Mutations in a minibinder against a RimI-like acetylase

The target was a ribosomal protein S18 acetylase RimI-like enzyme from Bacteroidota, possibly one domain of the full protein. Its site combined helix, strand and loop surfaces. All structures and binding effects reported here are computational predictions, not measurements.

Target sequence: MDIRKATPADLPQIKILYSLLFEQLANYEPDYLQPALQDEAFLQQVVAAADNFVAFIYTIDGEAKGFAIAKLEESPPYNCFVPLKCMYLMDIVVDQNMRGKGIGKALIDRIKQWAKEQEADYLELSVLAKNTLAEALYLREGFETFSKSMRMKIK

Starting 93-residue binder: MLNEEENKSFKKSLIFQGYRKLERHRQKIFLMLHGGGDEDMSPEEREKSVIEYYSKLFRKFVESSPLNEEFKEEALKEFLEILKEIVEELKNQ

Backbone model:
């Protein structure tokens, strides 16, 4: 199988894919976001599975073509929240030259499987409104919109 | 063991990730501050409870890191300031 948990040896390629993600996000929202690099220290914690993180990597012949990072969280202990476990899909990246080949779906399927193994009650993510291709994928995969974040330019 | 420059960089990264979680949780924090408890809590008690809850989560996150103790304390202190600012903003909505 081409999907496995990421290890420290994968970090150089994950960092490259992350920089491409930040460029993609900046292209969708250039007034608010700009290209950046993900902190290596954070990624080291993620691949070490600290704090309920998990990272999956999709490789072809040893080359990383995508990854997904998720984190298991619990509802705050307040009576307005049903006590549930949430698998939060923090980031998912597919090499843009590999789009349309089912890598995104495969990564989401692996996260769904992991969520079942961790006894999560639901998956959650955020997606930029202008990223309509990703939104369409998530809807096909069974996600539904539950909340919207909105902004208005003043200047 | 992390050197001085690595500790500084790692600390900044952890604080940023804590901040991102608070931003993602703004709606939940609002609900917790404005009526989410089972108990007959005052607004001041709710504020304290929210601050304690997210401080505990961030402490677990920091304690799992290779930071030395001085930098862990700095991270907790700096995160607490950010958390208090967000709570102050949301409690007045």
């Amino acid at each position: 199988m081409d999907i496995r948990k990421a290890t420290p040896a994968d970090l150089p390629q994950i960092k490259i894919l992350y920089s491409l993600l930040f460029e993609q996000l900046a292209n969708y929202e250039p007034d608010y976001l700009q290209p950046a690099l993900q902190d290596e220290a954070f990624l080291q914690q993620v691949v070490a599975a600290a704090d309920n993180f998990v990272a999956f990597i999709y490789t072809i012949d040893g080359e990383a073509k995508g990854f997904a990072i998720a984190k298991l969280e619990e509802s705050p202990p307040y009576n307005c929240f049903v006590p549930l476990k949430c698998m939060y899909l923090m980031d998912i990246v597919v090499d843009q030259n590999m789009r349309g080949k089912g890598i995104g779906k495969a990564l989401i399927d692996r996260i769904k499987q992991w969520a079942k193994e961790q006894e999560a009650d639901y998956l959650e993510l955020s997606v930029l409104a202008k990223n309509t291709l990703a939104e369409a994928l998530y809807l096909r995969e069974g996600f539904e919109t539950f909340s919207k974040s909105m902004r208005m330019k003043i200047k | 063991m992390l050197n001085e420059e690595e500790n500084k960089s790692f600390k900044k990264s952890l604080i940023f990730q804590g901040y991102r979680k608070l931003e993602r949780h703004r709606q939940k924090i609002f609900l917790m501050l404005h009526g989410g408890g089972d108990e007959d809590m005052s607004p001041e008690e709710r504020e304290k409870s929210v601050i304690e809850y997210y401080s505990k989560l961030f402490r677990k996150f920091v304690e799992s890191s290779p930071l030395n103790e001085e930098f862990k304390e700095e991270a907790l202190k700096e995160f607490l300031e950010i958390l208090k600012e967000i709570v102050e903003e949301l409690k007045n909505q």

The binder's first helix initially ran from target Asp39 and Phe42, past Glu73 and Tyr88, to the loop spanning Pro76 to Phe81. Its second helix met that loop and target Asp51. Each candidate was made by mutating the template, the best binder up to that point.

Compared with the starting template, the binder carrying Met32 to Asn showed a large loss of predicted affinity. Methionine had rested against target Pro76, Tyr78 and Phe81, and a short polar amide probably suited this hydrophobic patch poorly. The mutant could not be placed reliably on the target, so its contacts were unknown.

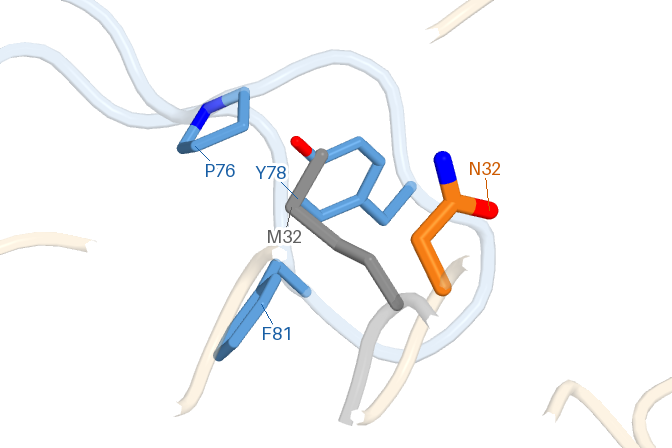
Met32 to Asn beside target Pro76, Tyr78 and Phe81, with the old side chain gray, the new one orange and target residues blue. Here and below, any dashes link polar atoms that lie close in one sampled model; the description keeps to bonds found in a majority of the models.

Pro66 to Ser was a predicted improvement and became the template. The loop proline had only grazed target Gln45, and serine made no lasting contact. Elsewhere, binder Arg20 gained a salt bridge to target Asp91, and binder Phe10 traded target Gln45 for Asp39 and Phe42. The benefit may have been indirect, arising from a less constrained loop.

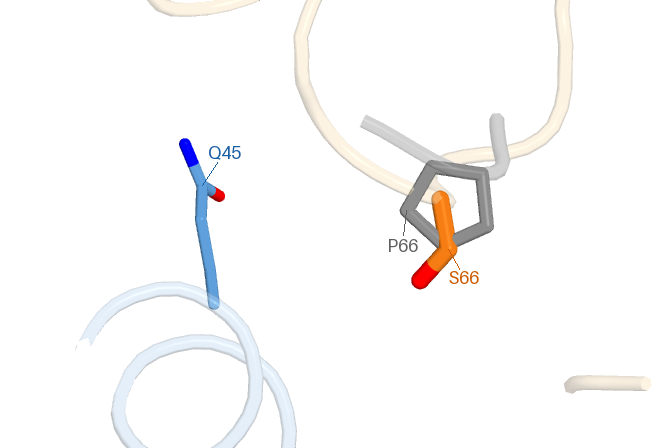
Pro66 to Ser near target Gln45.

With Phe10 to His, modelled binding rose, and the mutation was carried forward. Both rings lay against target Ala41 and Phe42, but histidine also hydrogen-bonded to Asp39, which phenylalanine had merely touched. A polar ring plausibly suited this acidic neighbor better. Binder Phe61 also gained contact with target Gln45, although the salt bridge to Asp91 was lost.

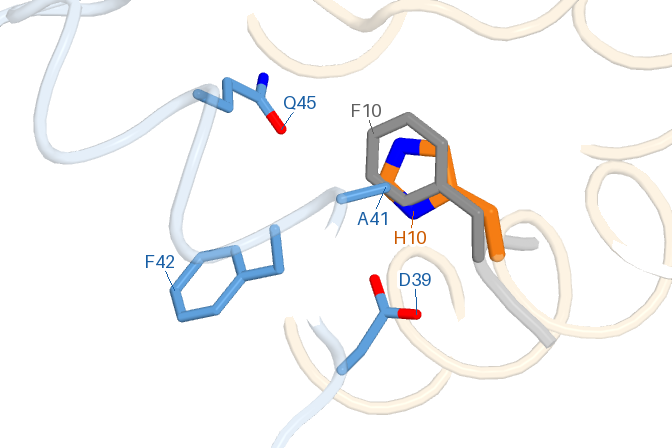
Phe10 to His with target Asp39, Ala41, Phe42 and Gln45.

The candidate combining Lys12 to Tyr and Phe16 to Tyr was predicted to be neither stronger nor weaker than the template. Neither original residue had held a contact. In a shifted pose, Tyr12 lay on target Gln34 and Ala36 and hydrogen-bonded to the Gln34 backbone, while Tyr16 met Phe22, Leu25 and Leu33. Losses at target Asp39, Ala41 and Gln45 may have offset these gains. The pair was not kept.

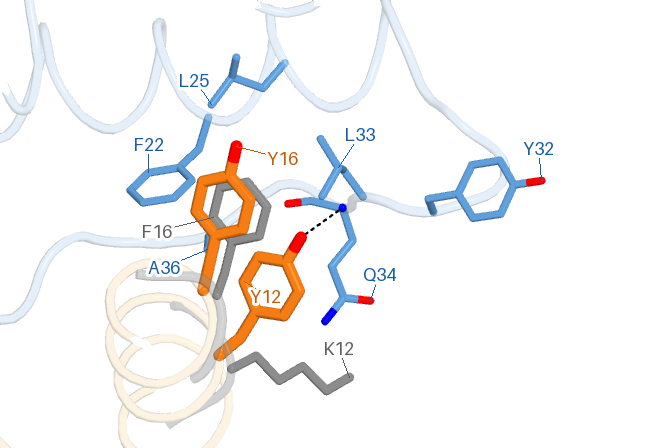
Lys12 to Tyr and Phe16 to Tyr near target Phe22, Leu25, Tyr32, Leu33, Gln34 and Ala36, with the old binder laid onto the new pose.

Relative to the template, Ser13 to Ala with Leu14 to Ile produced no clear change in computed affinity. The binder shifted, with position 13 moving from target Asp39 to Phe22, and position 14 from the edge of Gln45 to Asp39. Contacts formed at target Leu37 and lapsed at Ala41 and Gln45, apparently an even exchange. The template stood.

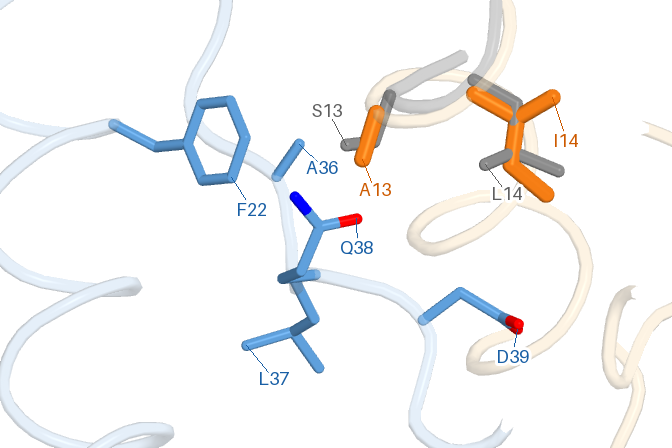
Ser13 to Ala and Leu14 to Ile near target Phe22 and Ala36 to Asp39, with the old binder laid onto the new pose.

Lys12 to Tyr with Phe61 to Leu was a predicted advance and became the template. The pose shifted, and where lysine had made no steady contact, Tyr12 lay against target Phe22, Gln34 and Ala36 and hydrogen-bonded to the Gln34 backbone. In the second helix, Phe61 had touched target Phe42, Gln45, Asp51 and Phe53, whereas leucine kept only Phe42. The smaller residue may have eased the shift, but this candidate could not separate the two effects.

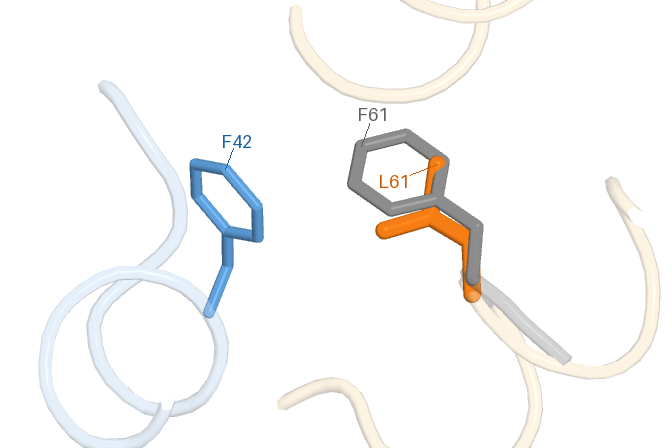
Phe61 to Leu beside target Phe42, with the old binder laid onto the new pose.

With Leu14 to Ile alone, modelled binding held steady. Both isomers rested on target Asp39, suggesting that side-chain branching mattered little here. Binder Gln17 gained a hydrogen bond to target Gln38 without evident benefit, and leucine was retained.

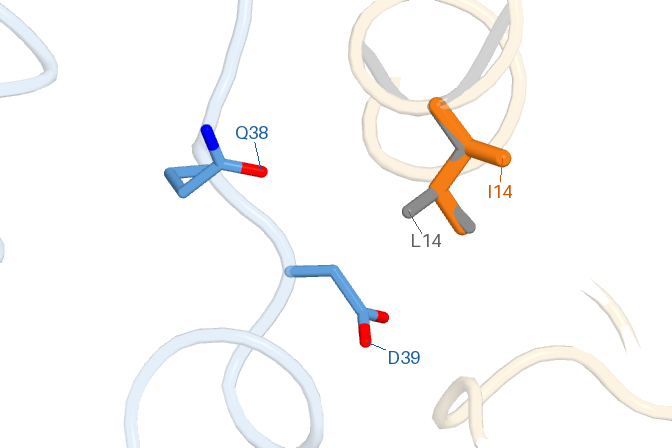
Leu14 to Ile with target Gln38 and Asp39.

The Phe16 to Tyr candidate was expected to bind about as well as the template. In the pose now adopted, Phe16 already sat on target Phe22, Leu25 and Leu33, and tyrosine did the same. The ring presumably supplied this hydrophobic contact, with the hydroxyl adding little. Phenylalanine stayed.

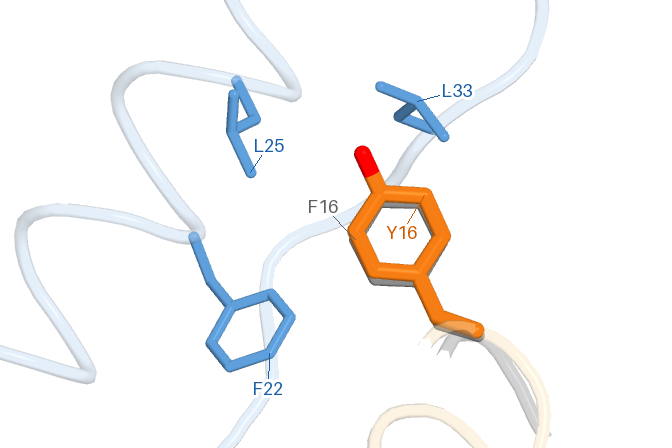
Phe16 to Tyr against target Phe22, Leu25 and Leu33.

The binder carrying Lys56 to Glu showed essentially the template's predicted affinity and was not adopted. Neither residue at this second-helix position held a target contact, which probably explained why charge reversal was tolerated. A salt bridge between binder Lys60 and target Asp51 disappeared at no apparent cost.

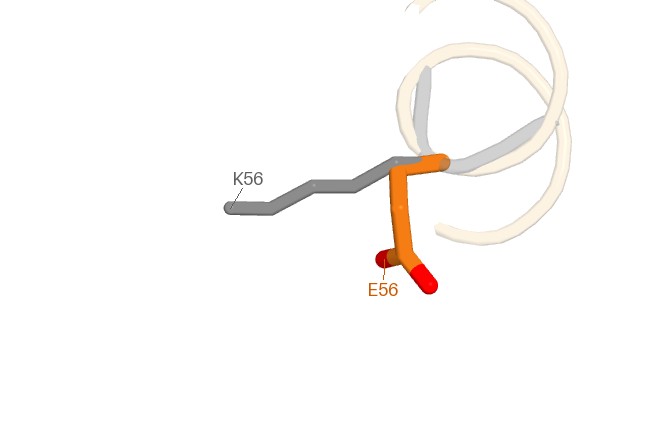
Lys56 to Glu, with no target residue close enough to draw.

Ser64 to Gln represented no real change in computed binding. The backbone hydrogen bond with target Gln45 persisted, while the longer side chain lay against Gln45 instead of hydrogen-bonding to it. The two arrangements seemed interchangeable, and serine was kept.

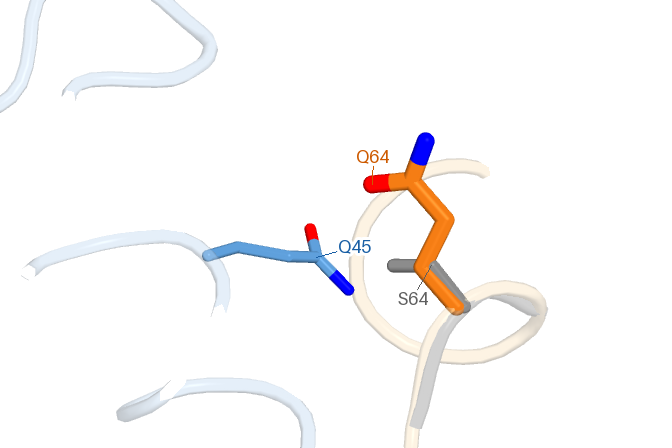
Ser64 to Gln beside target Gln45.

When Tyr12 was returned to Lys, modelled binding dropped. The contacts with target Phe22, Gln34 and Ala36 vanished, including the backbone hydrogen bond, and the pose shifted so that binder Ser9 left target Leu37 for Asp39. This reversion isolated a contribution from tyrosine, at least alongside Leu61. Its broad ring probably anchored the helix as a flexible, charged lysine could not, and it stayed in the template.

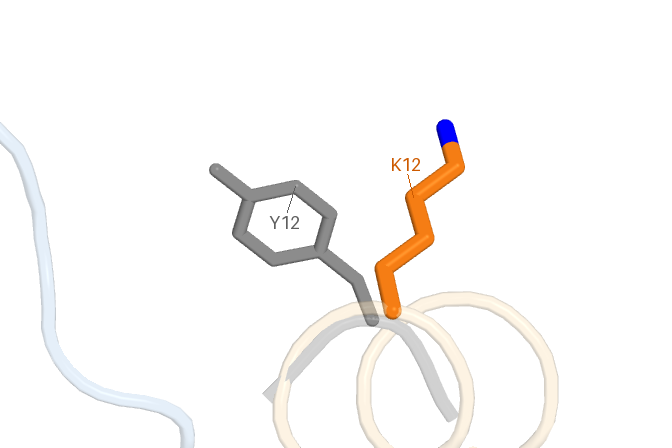
Tyr12 to Lys, with the old binder laid onto the new pose and no target residue close enough to draw.

The Arg24 to Tyr candidate was predicted to be the weaker binder and was dropped. Tyrosine preserved the contacts with target Tyr88 and Glu124 and added a hydrogen bond to Glu124, but it forfeited the salt bridge to Glu73. Binder Gln17 and Arg20 also lost hold of target Met90. A positive charge likely suited these two glutamates better than a neutral ring.

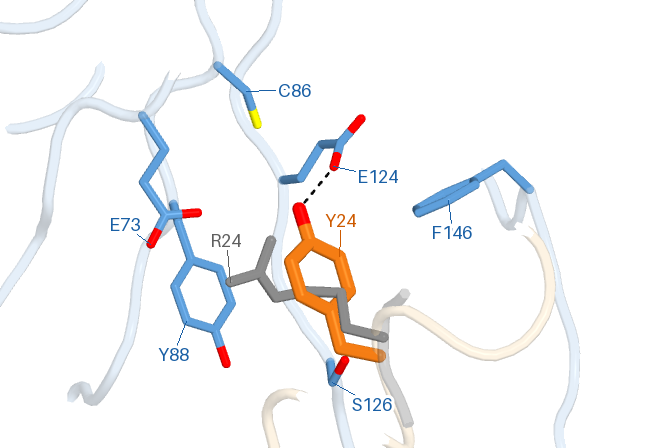
Arg24 to Tyr among target Glu73, Cys86, Tyr88, Glu124, Ser126 and Phe146.

On the current template, Ser13 to Ala with Leu14 to Ile left predicted affinity about level. Alanine kept serine's contact with target Phe22 and touched Gln38, but gave up the hydrogen bonds to Gln38 and the Leu37 backbone. Isoleucine, like leucine, rested on target Asp39. Those hydrogen bonds therefore appeared dispensable, and the template was unchanged.

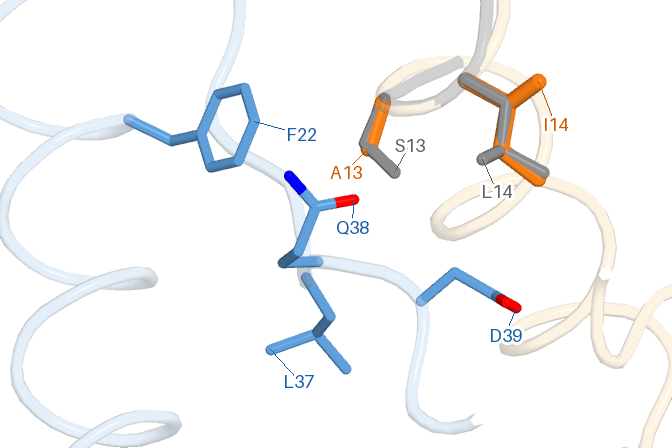
Ser13 to Ala and Leu14 to Ile with target Phe22, Leu37, Gln38 and Asp39.

Ser9 to Trp with Leu31 to Phe was a regression in computed binding and was discarded. Tryptophan lay on target Ala36 and Leu37 but lacked serine's hydrogen bond to the Leu37 backbone. Farther along the helix, Leu31 had packed against target Phe81, whereas phenylalanine only brushed Cys80 and Phe81. Either bulkier residue could have been responsible.

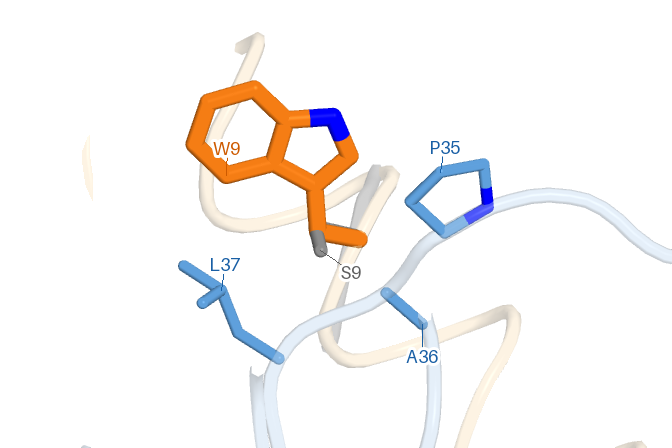
Ser9 to Trp near target Pro35, Ala36 and Leu37.

With Leu67 to Lys, modelled binding fell sharply, and leucine was retained. This loop residue had made only marginal contact with target Asp39, and lysine held none, so direct contacts did not explain the loss. The pose shifted, breaking the hydrogen bonds from binder Ser9 and Tyr12 to the target backbone. Leucine may have supported the binder's own packing.

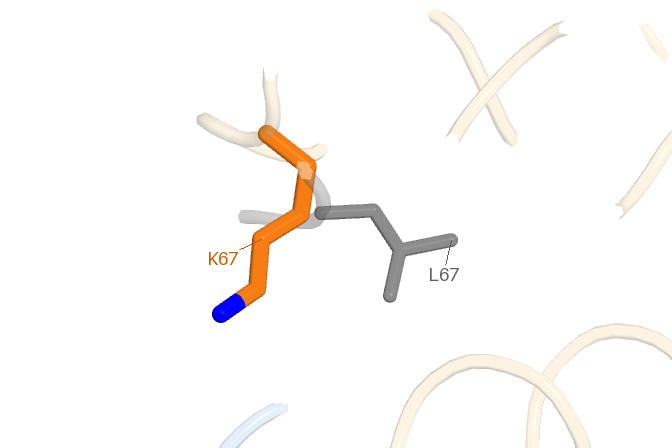
Leu67 to Lys, with the old binder laid onto the new pose and no target residue close enough to draw.

The best design overall carried Phe10 to His, Lys12 to Tyr, Phe61 to Leu and Pro66 to Ser. It was predicted to bind far better than the starting binder, with a confidently modelled interface in which Ser66 now hydrogen-bonded to target Asp39 and the Ala41 backbone.

Final binder: MLNEEENKSHKYSLIFQGYRKLERHRQKIFLMLHGGGDEDMSPEEREKSVIEYYSKLFRKLVESSSLNEEFKEEALKEFLEILKEIVEELKNQ

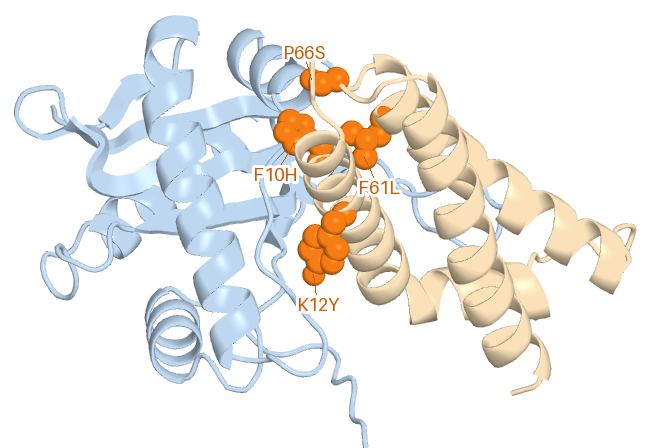
The final complex, with the target pale blue, the binder pale orange and side chains that differ from the start as orange spheres.

The predictions favored a binder whose first helix matched the changing chemistry of the site. At one end, they favored a hydrogen-bonding histidine at binder position 10 beside target Asp39, and tyrosine at 12 against Phe22 and the Gln34 loop, with either phenylalanine or tyrosine at 16. Midway, they favored positively charged Arg24 facing target Glu73. At the far end, they favored hydrophobic Met32 on target Tyr78 and Phe81. Outside this helix, the preferred binder had Ser66 and Leu67 in the loop, together with Leu61, whose separate benefit was not established.

Binder positions 13, 14, 56 and 64 tolerated the substitutions tried. The predictions argued against a short polar residue at 32, a neutral ring at 24, lysine at 12 or 67, and large aromatics at 9 and 31 together.